# Minibinder design against the transcriptional regulator MraZ

The target was the transcriptional regulator MraZ from Frankia casuarinae.

Target sequence: MFLGSHAPRLDDKGRLTLPAKFRDELEGGLVITKGQERCLYVFPMAEFTRISESLRTVPVTAKALRDYSRVFFSSAADDVPDRQGRITVPAPLRSYAGLMRDCVVNGANTRIEIWDAQRWQAYLESQEESFAELSEEVLPGVI

Starting binder sequence: SEEELREVREQYALSEAYLVELKEALEAAEESDGGSEDAIAALEEAIFSQISGLGFISDFMAMVLKKILREEAQ

Predicted starting complex, target first:
Amino acid sequence: MFLGSHAPRLDDKGRLTLPAKFRDELEGGLVITKGQERCLYVFPMAEFTRISESLRTVPVTAKALRDYSRVFFSSAADDVPDRQGRITVPAPLRSYAGLMRDCVVNGANTRIEIWDAQRWQAYLESQEESFAELSEEVLPGVI
Amino acid sequence: SEEELREVREQYALSEAYLVELKEALEAAEESDGGSEDAIAALEEAIFSQISGLGFISDFMAMVLKKILREEAQ
């Protein structure tokens, strides 16, 4: 389970240091791919493999899901954190997510997300107003 | 589109039905007492994989739904 937020810097070789808290779950390897909202998703290899095996077992018949899955898997790159806990973000994925030097690494429960720091700040600010309003409207009437 | 959402919901239901089959098979293997430890472990891993896959499909359905709602708000 991945929780919290950290603000590492991307070096000139496209590497960033993962928070120490996240490294133990990623020692067996990880997969980086395209995420929604122009971020990157990072999965433990075991979790990515589980998703892959599930989609192989029950064949994907919905065209929209198949198209989405094709991009998701074809963009994926595997890695293992180095001795300093750094991962390498391939140039195509850095370009997709608009990563500059300052990044944010977020825990998102079963995955990690990597965002450009400025884009994360803008996204978070835009969503906090909706979050506060949604909680008031949803929790009293829905739960 | 709403057709896309319907098709993905059908996909989710198929994957969920398979998860139910796996849980039933695990229960049967555990009840037989002679169930192989290897067979039980394989069923447990298949269940974990199916849960992860359902999560993937569910995330995609949420994205399709958000798209539909944005289009209707315009």
């Amino acid at each position: 389970m991945f929780l919290g937020s950290h603000a590492p810097r991307l070096d000139d070789k496209g590497r960033l240091t993962l928070p120490a808290k996240f490294r133990d779950e990623l020692e067996g390897g990880l997969v980086i791919t395209k995420g929604q909202e122009r971020c990157l998703y990072v999965f433990p290899m075991a979790e990515f493999t589980r998703i892959s095996e599930s989609l192989r077992t029950v064949p994907v018949t919905a065209k929209a899901l198949r198209d989405y899955s094709r991009v998701f898997f074809s963009s994926a790159a595997d890695d293992v954190p180095d001795r300093q806990g750094r991962i390498t973000v391939p140039a195509p994925l850095r370009s997709y997510a608009g990563l500059m030097r300052d990044c944010v690494v977020n825990g998102a429960n079963t995955r990690i997300e990597i965002w450009d720091a400025q884009r994360w700040q803008a996204y978070l600010e835009s969503q906090e107003e909706s979050f506060a309003e949604l909680s008031e409207e949803v929790l009293p009437g829905v739960i | 589109s709403e057709e896309e959402l319907r098709e993905v919901r059908e996909q989710y239901a198929l994957s969920e039905a398979y998860l139910v089959e796996l849980k039933e098979a695990l229960e049967a293997a555990e009840e037989s007492d002679g169930g192989s430890e290897d067979a039980i472990a394989a069923l447990e891993e298949a269940i974990f994989s199916q849960i992860s896959g359902l999560g993937f499909i569910s995330d995609f359905m949420a994205m399709v739904l958000k798209k539909i709602l944005r289009e209707e708000a315009q």

All structures and binding outcomes described here were predicted by computation, and none was measured in a laboratory.

1. Q11N ranked far worse than the starting design, which remained the incumbent. Binder Q11, on helix 1, had hydrogen-bonded to the backbone of target P59, T61 and A62 and rested against V60 and L65. Asparagine kept the amide on a shorter side chain, but the candidate could not be placed reliably on the target, leaving the cause unclear.

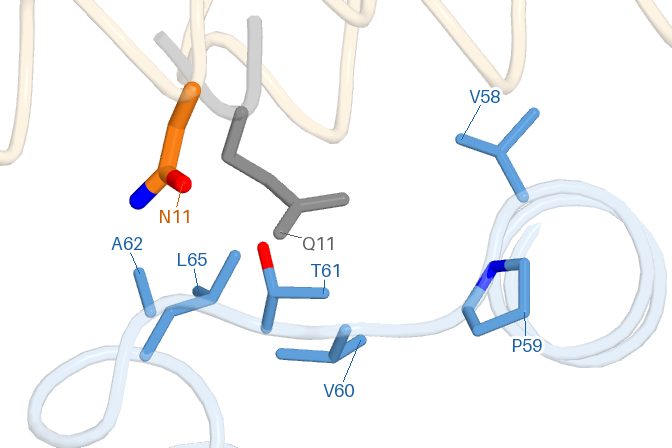
Q11N overlaid on the incumbent's pose, with the old side chain gray, the new one orange and target residues V58 to A62 and L65 blue. Here and below, any dashes link polar atoms that lie close in one sampled model; the description keeps to bonds found in a majority of the models.

2. V8W also ranked far worse. Binder V8, on helix 1, had only grazed target A62 and L65. No dependable complex emerged, and the much larger tryptophan may have lacked room there.

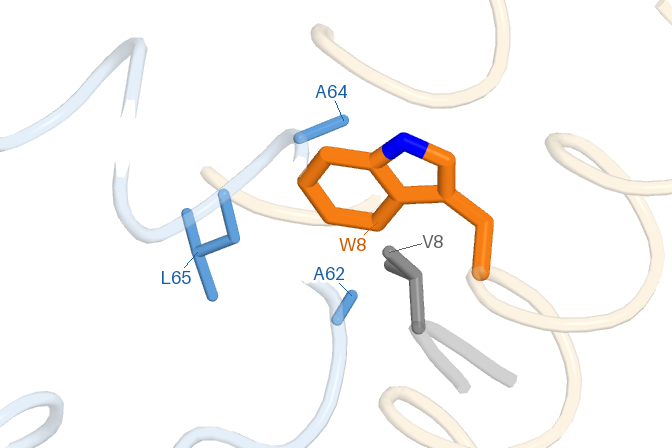
V8W beside target A62, A64 and L65.

3. The candidate D33A/E45R/S49A/M63G ranked far worse, with no reliable binding geometry. On helix 2, binder E45 had formed a salt bridge with target R50, which binder S49 also touched, while binder M63 had met target Q36 and Y68. The binder's loop residue D33 had no lasting contact. Charge repulsion near target R50 may have contributed, but no mutation was isolated.

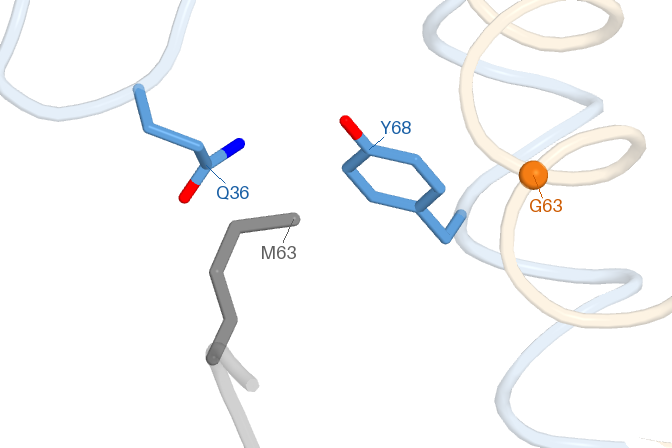
M63G overlaid on the incumbent's pose, with target Q36 and Y68.

4. With Q11I/L14K/E45D/F56L, the design ranked far worse and its placement was uncertain. Binder F56, on helix 2, had nestled among target I51, L55, L65, Y68, S69 and F72, a largely hydrophobic patch that leucine might fill less well. Isoleucine also lacked the hydrogen-bonding amide of binder Q11.

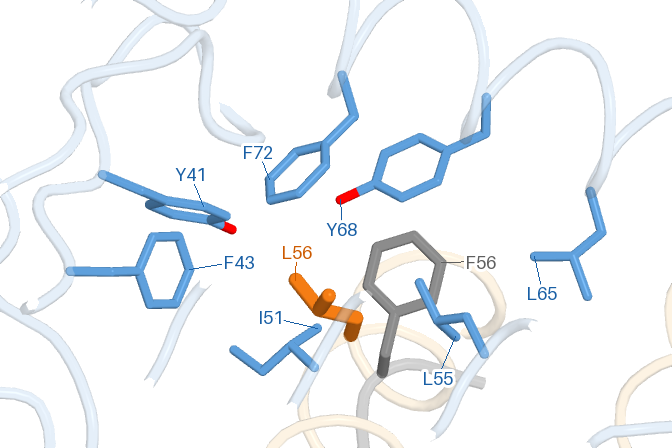
F56L among target I51, L55, L65, Y68 and F72.

5. E4Q alone ranked far worse. Binder E4, early in helix 1, had lain against target A64. Glutamine removed a charge with little change in size, and that contact did not explain why the candidate lacked a convincing pose.

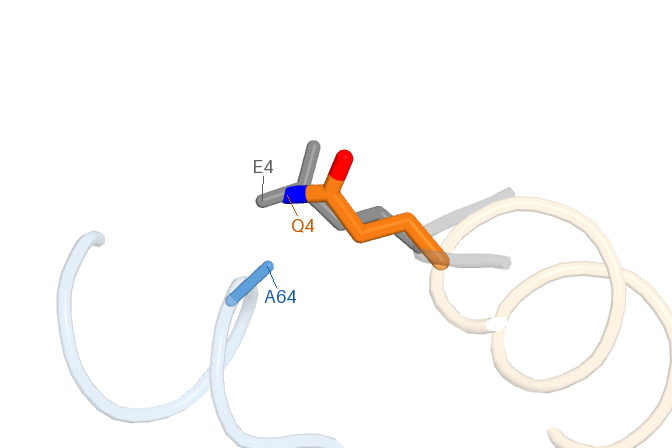
E4Q overlaid on the incumbent's pose, near target A64.

6. E7R/Q11R/E45Q/Q50A ranked far worse and gave no trustworthy complex. Binder E7 had touched target A62, next to the loop backbone held by binder Q11, and long, charged arginines may have fitted poorly there. The other mutations removed the groups behind the salt bridge to target R50 and a hydrogen bond to target S54.

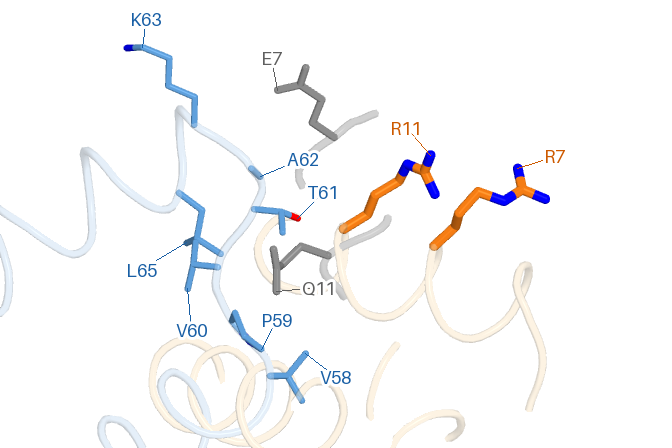
Q11R and E7R overlaid on the incumbent's pose, with target V58 to K63 and L65.

7. Combining Y18A/F48Q/S49H/F56L gave a candidate that ranked far worse. Binder Y18 had covered target T57 and V58, and binder F48 and S49 had contacted target R50. Losing aromatic surface on both helices, including binder F56, was a possible cause, though the pose was too uncertain to tell.

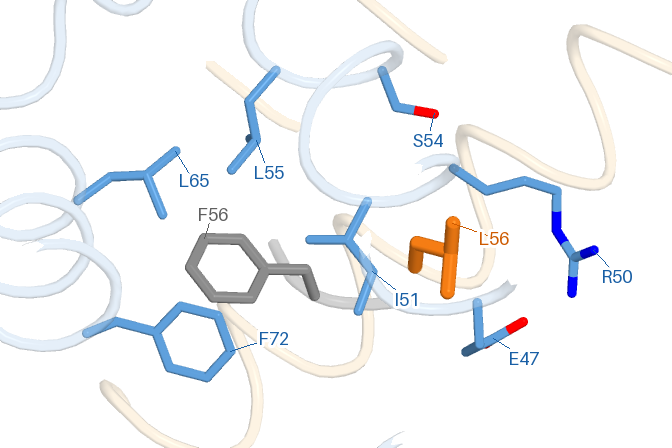
F56L with target I51, S54, L55, L65 and F72.

8. Y18F/F48W/Q50S/F60L ranked far worse. Binder F60, on helix 2, had sat against target A64, L65 and Y68, and binder Q50 had hydrogen-bonded to target S54. Each mutation broadly preserved side-chain character, and without a credible complex the loss could not be traced to any one of them.

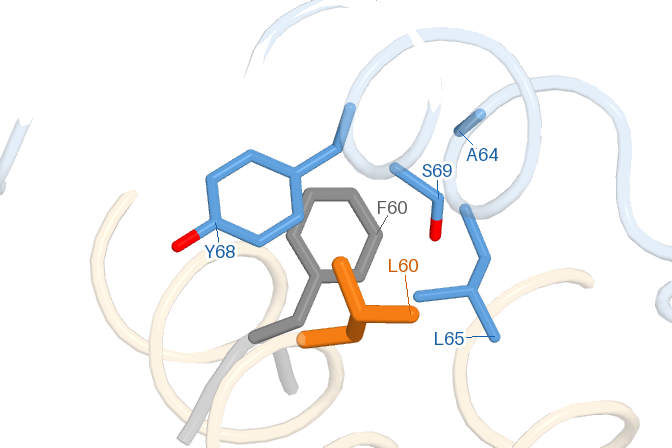
F60L overlaid on the incumbent's pose, beside target A64, L65, Y68 and S69.

9. The single mutation S49G ranked far worse, leaving the binder's position unresolved. Binder S49 had leaned on target R50. Glycine removed that side chain and, being flexible, may have loosened helix 2.

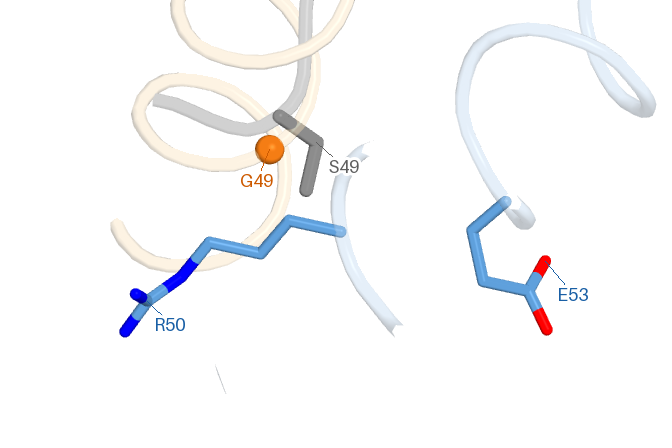
S49G near target R50 and E53.

10. L14T/E45A/F56I/F60L ranked far worse and yielded no reliable pose. Both binder phenylalanines facing target L65 and Y68 became aliphatic, and the acid paired with target R50 was removed. Binder L14 had only brushed target V58. Poorer filling at binder position 56 was one possible explanation.

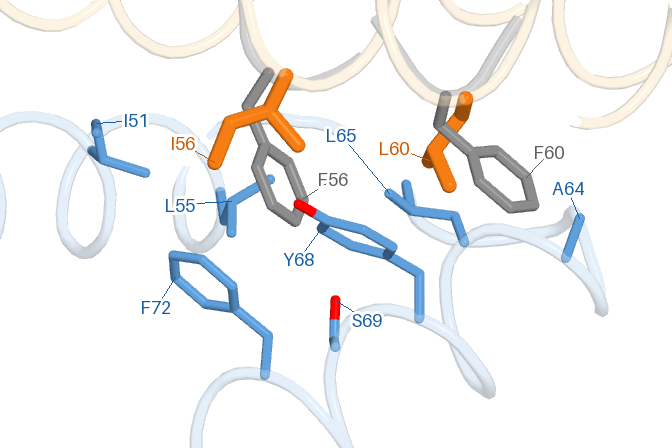
F56I and F60L against target I51, L55, L65, Y68 and F72.

11. Carrying E7D/F56G/F60R/M63Q, the candidate ranked far worse, so the starting design was still the incumbent. Glycine removed the ring of binder F56, and arginine introduced a charge where binder F60 had met target A64, L65 and Y68. Both probably suited this hydrophobic surface poorly, although no dependable structure was available to check.

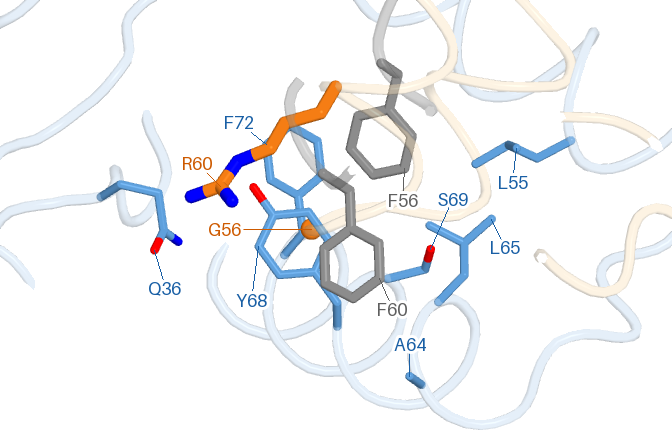
F56G and F60R overlaid on the incumbent's pose, with target L55, A64, L65, Y68 and F72.

12. F48A ranked better and became the incumbent. Alanine on helix 2 still touched target R50, as the phenylalanine had, and binder S52 gained contact with target I51. The ring thus appeared dispensable, and a small, helix-favoring residue may have let this stretch settle more comfortably against the target.

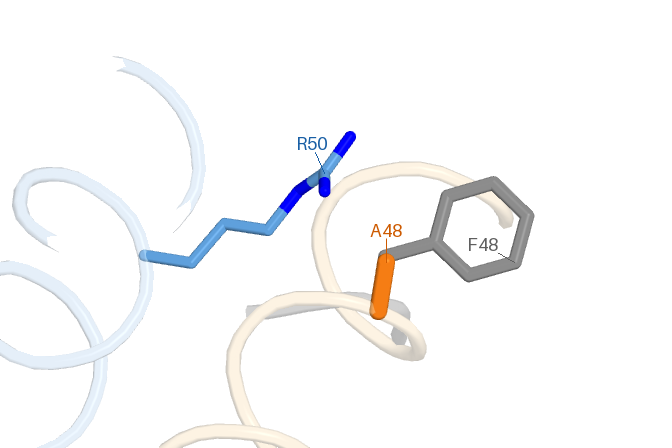
F48A beside target R50.

13. Adding S15F/G55R/M63G/K66R produced a candidate that ranked better, and all four mutations were carried forward. Binder S15, on helix 1, had scarcely reached target V58, whereas phenylalanine lay against S54, L55 and V58. On helix 2, binder R55 formed a salt bridge with target E47 and touched T110, where glycine had made no steady contact. Binder R66 kept the lysine's salt bridge to target E37 and added a hydrogen bond to Q36. M63G gave up most of the packing on target Q36 and Y68, while binder D59 gained a backbone hydrogen bond with Q36. The additions plausibly outweighed that loss, but their effects were not separated.

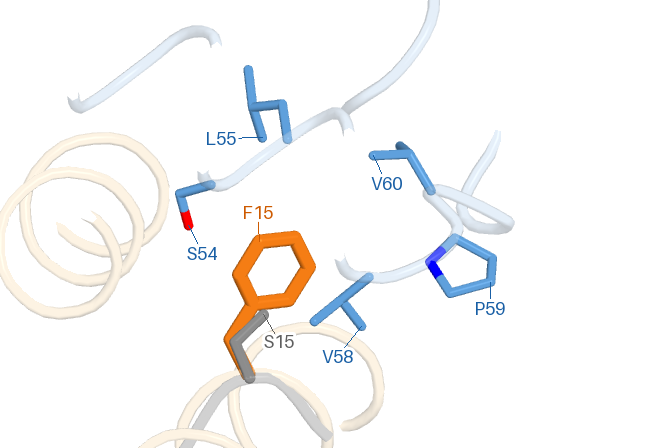
S15F with target S54, L55, V58, P59 and V60.

14. Q11N/E24R/A41R/F60L ranked better and replaced the incumbent. Binder N11 retained the hydrogen bonds to the backbone of target P59, T61 and A62 and added packing against T61 and A62. Binder L60 kept target L65 and Y68 but lost A64, and binder positions 24 and 41 had no steady contact before or after. Elsewhere, binder Q50 gained packing on target S54, while binder E4, E45 and F56 lost their contacts with target A64, R50 and S69, respectively. Q11N alone had ranked far worse in the starting design, so its effect seemed to depend on the surrounding sequence.

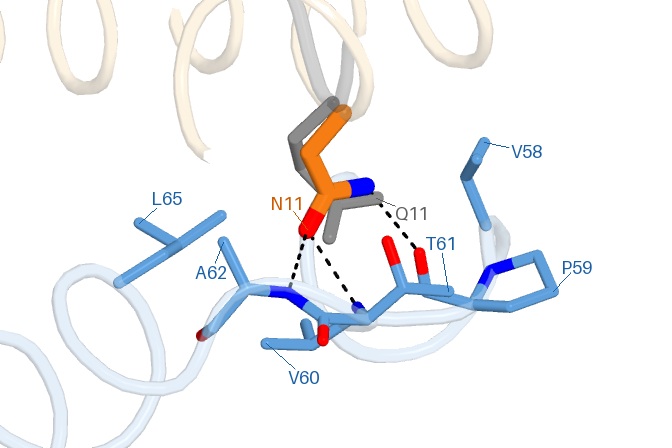
Q11N alongside target V58 to A62 and L65.

15. S52T/F56Y/D59E/R70E ranked far worse than the incumbent. Binder T52 touched target E47 but lost the serine's hydrogen bond to it, and R70E broke a salt bridge with target E37. Binder Y18 also lost target T57. Binder Y56 kept the ring's packing and added a hydrogen bond to target S69, while binder E59 preserved the aspartate's contacts. The lost bonds to the target's acids offered a likely, though unisolated, explanation.

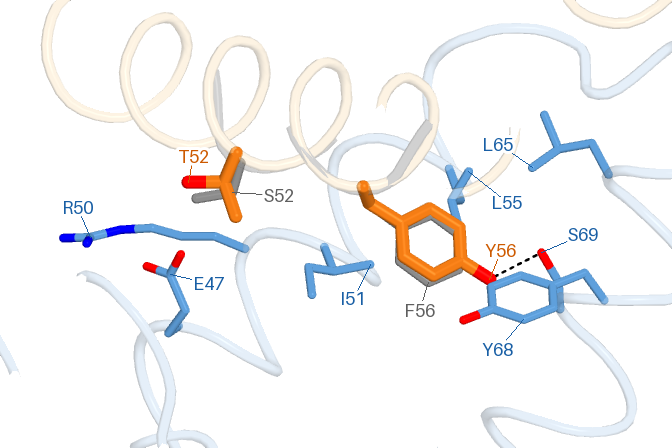
F56Y and S52T with target E47, R50, I51, Y68 and S69.

16. L14N ranked about the same, and the incumbent was retained. Binder L14, on helix 1, had skimmed target V58, P59 and T61, and asparagine skimmed only V58. Such marginal contact probably explained why a polar replacement mattered little.

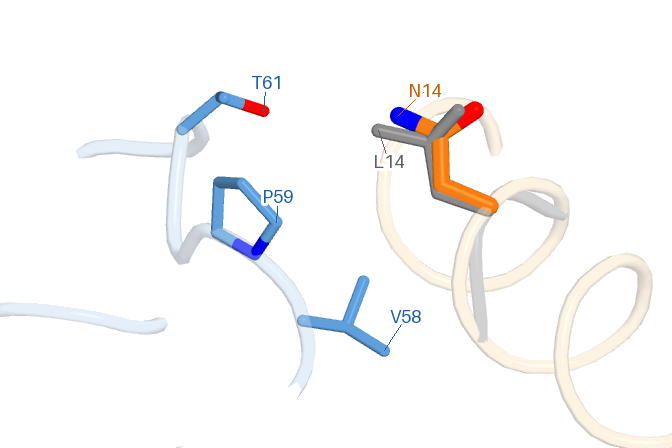
L14N near target V58, P59 and T61.

17. With N11T/F15M/R55Y/D59E, the candidate ranked worse. Binder T11 lost the hydrogen bonds to the target loop, binder M15 reached only target V58, and binder Y55 could not keep the salt bridge to target E47. Binder Y18 also lost its packing, and binder Q50 its hydrogen bond. New contacts, including a hydrogen bond from binder E59 to target Y41, apparently did not compensate.

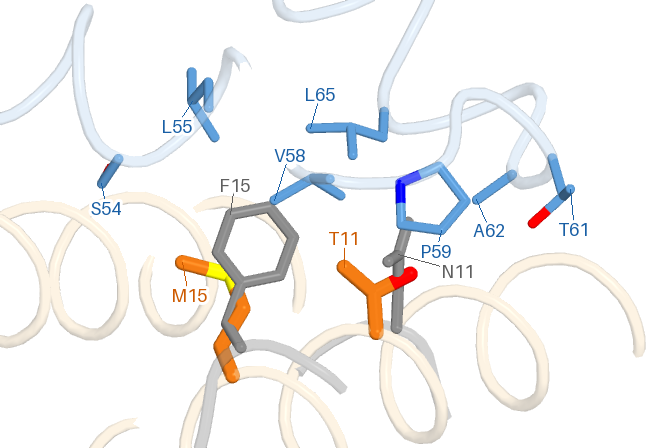
N11T and F15M with target S54, L55, V58, P59, T61 and A62.

18. N11Q/F15S/R41E/L60F ranked worse and was not kept. Binder Q11 still hydrogen-bonded to the target loop, and binder F60 regained target A64. However, binder S15 barely reached target V58 and no longer covered S54 or L55, and binder F56 traded target L65 for S69. Binder position 41 still made no steady contact. Reduced hydrophobic packing may have contributed, though no mutation could be singled out.

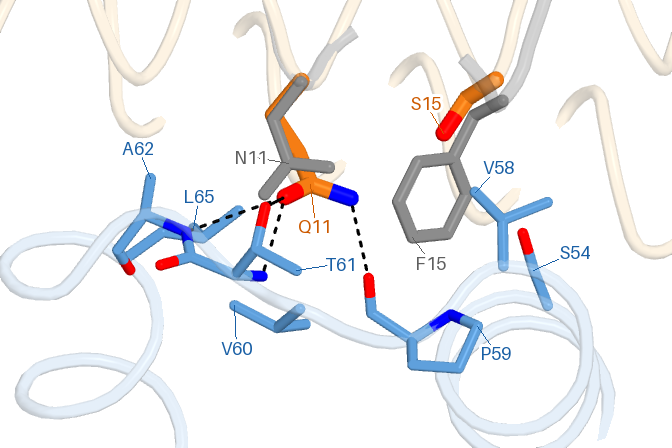
N11Q and F15S beside target S54, V58 to A62 and L65.

The best design overall was candidate 14, which ranked far better than the start and had a confidently predicted interface. It carried Q11N/S15F/E24R/A41R/F48A/G55R/F60L/M63G/K66R.

Final binder sequence: SEEELREVRENYALFEAYLVELKRALEAAEESDGGSEDAIRALEEAIASQISGLRFISDLMAGVLRKILREEAQ

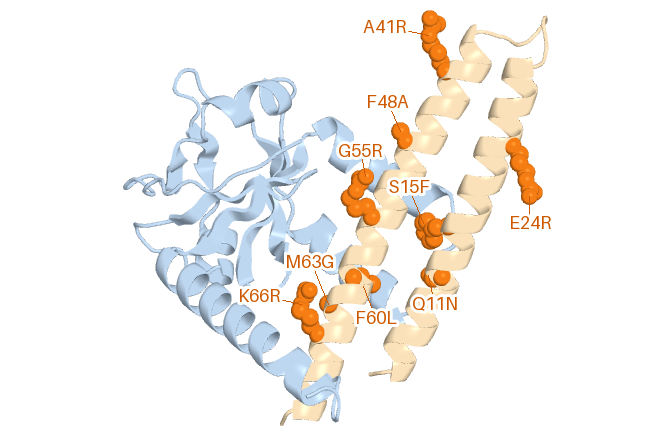
The final complex, with the target pale blue, the binder pale orange and the side chains that differ from the start as orange spheres.

On binder helix 1, the predictions favored an amide at position 11 to hydrogen-bond with the backbone of target P59, T61 and A62, and aromatic residues at binder positions 15 and 18 to cover the surface around target V58. On helix 2, they favored hydrophobic F56, I57 and L60 against the patch formed by target I51, L55, L65, Y68 and F72. A small residue was preferred at binder position 48, the only improvement isolated by a single mutation.

Around this core, the favored design matched the target's polar groups: binder Q50 with target S54, binder S52 and R55 with target E47, binder D59 with target Q36 and R111, and binder R66 and R70 with target E37. In the starting design, the predictions disfavored V8W, E4Q, S49G and Q11N individually, although N11 was part of the best design. Replacing binder F56, removing the amide at position 11 and losing the bonds to target E37 or E47 also looked best avoided, with the caution that these were only tested alongside other changes.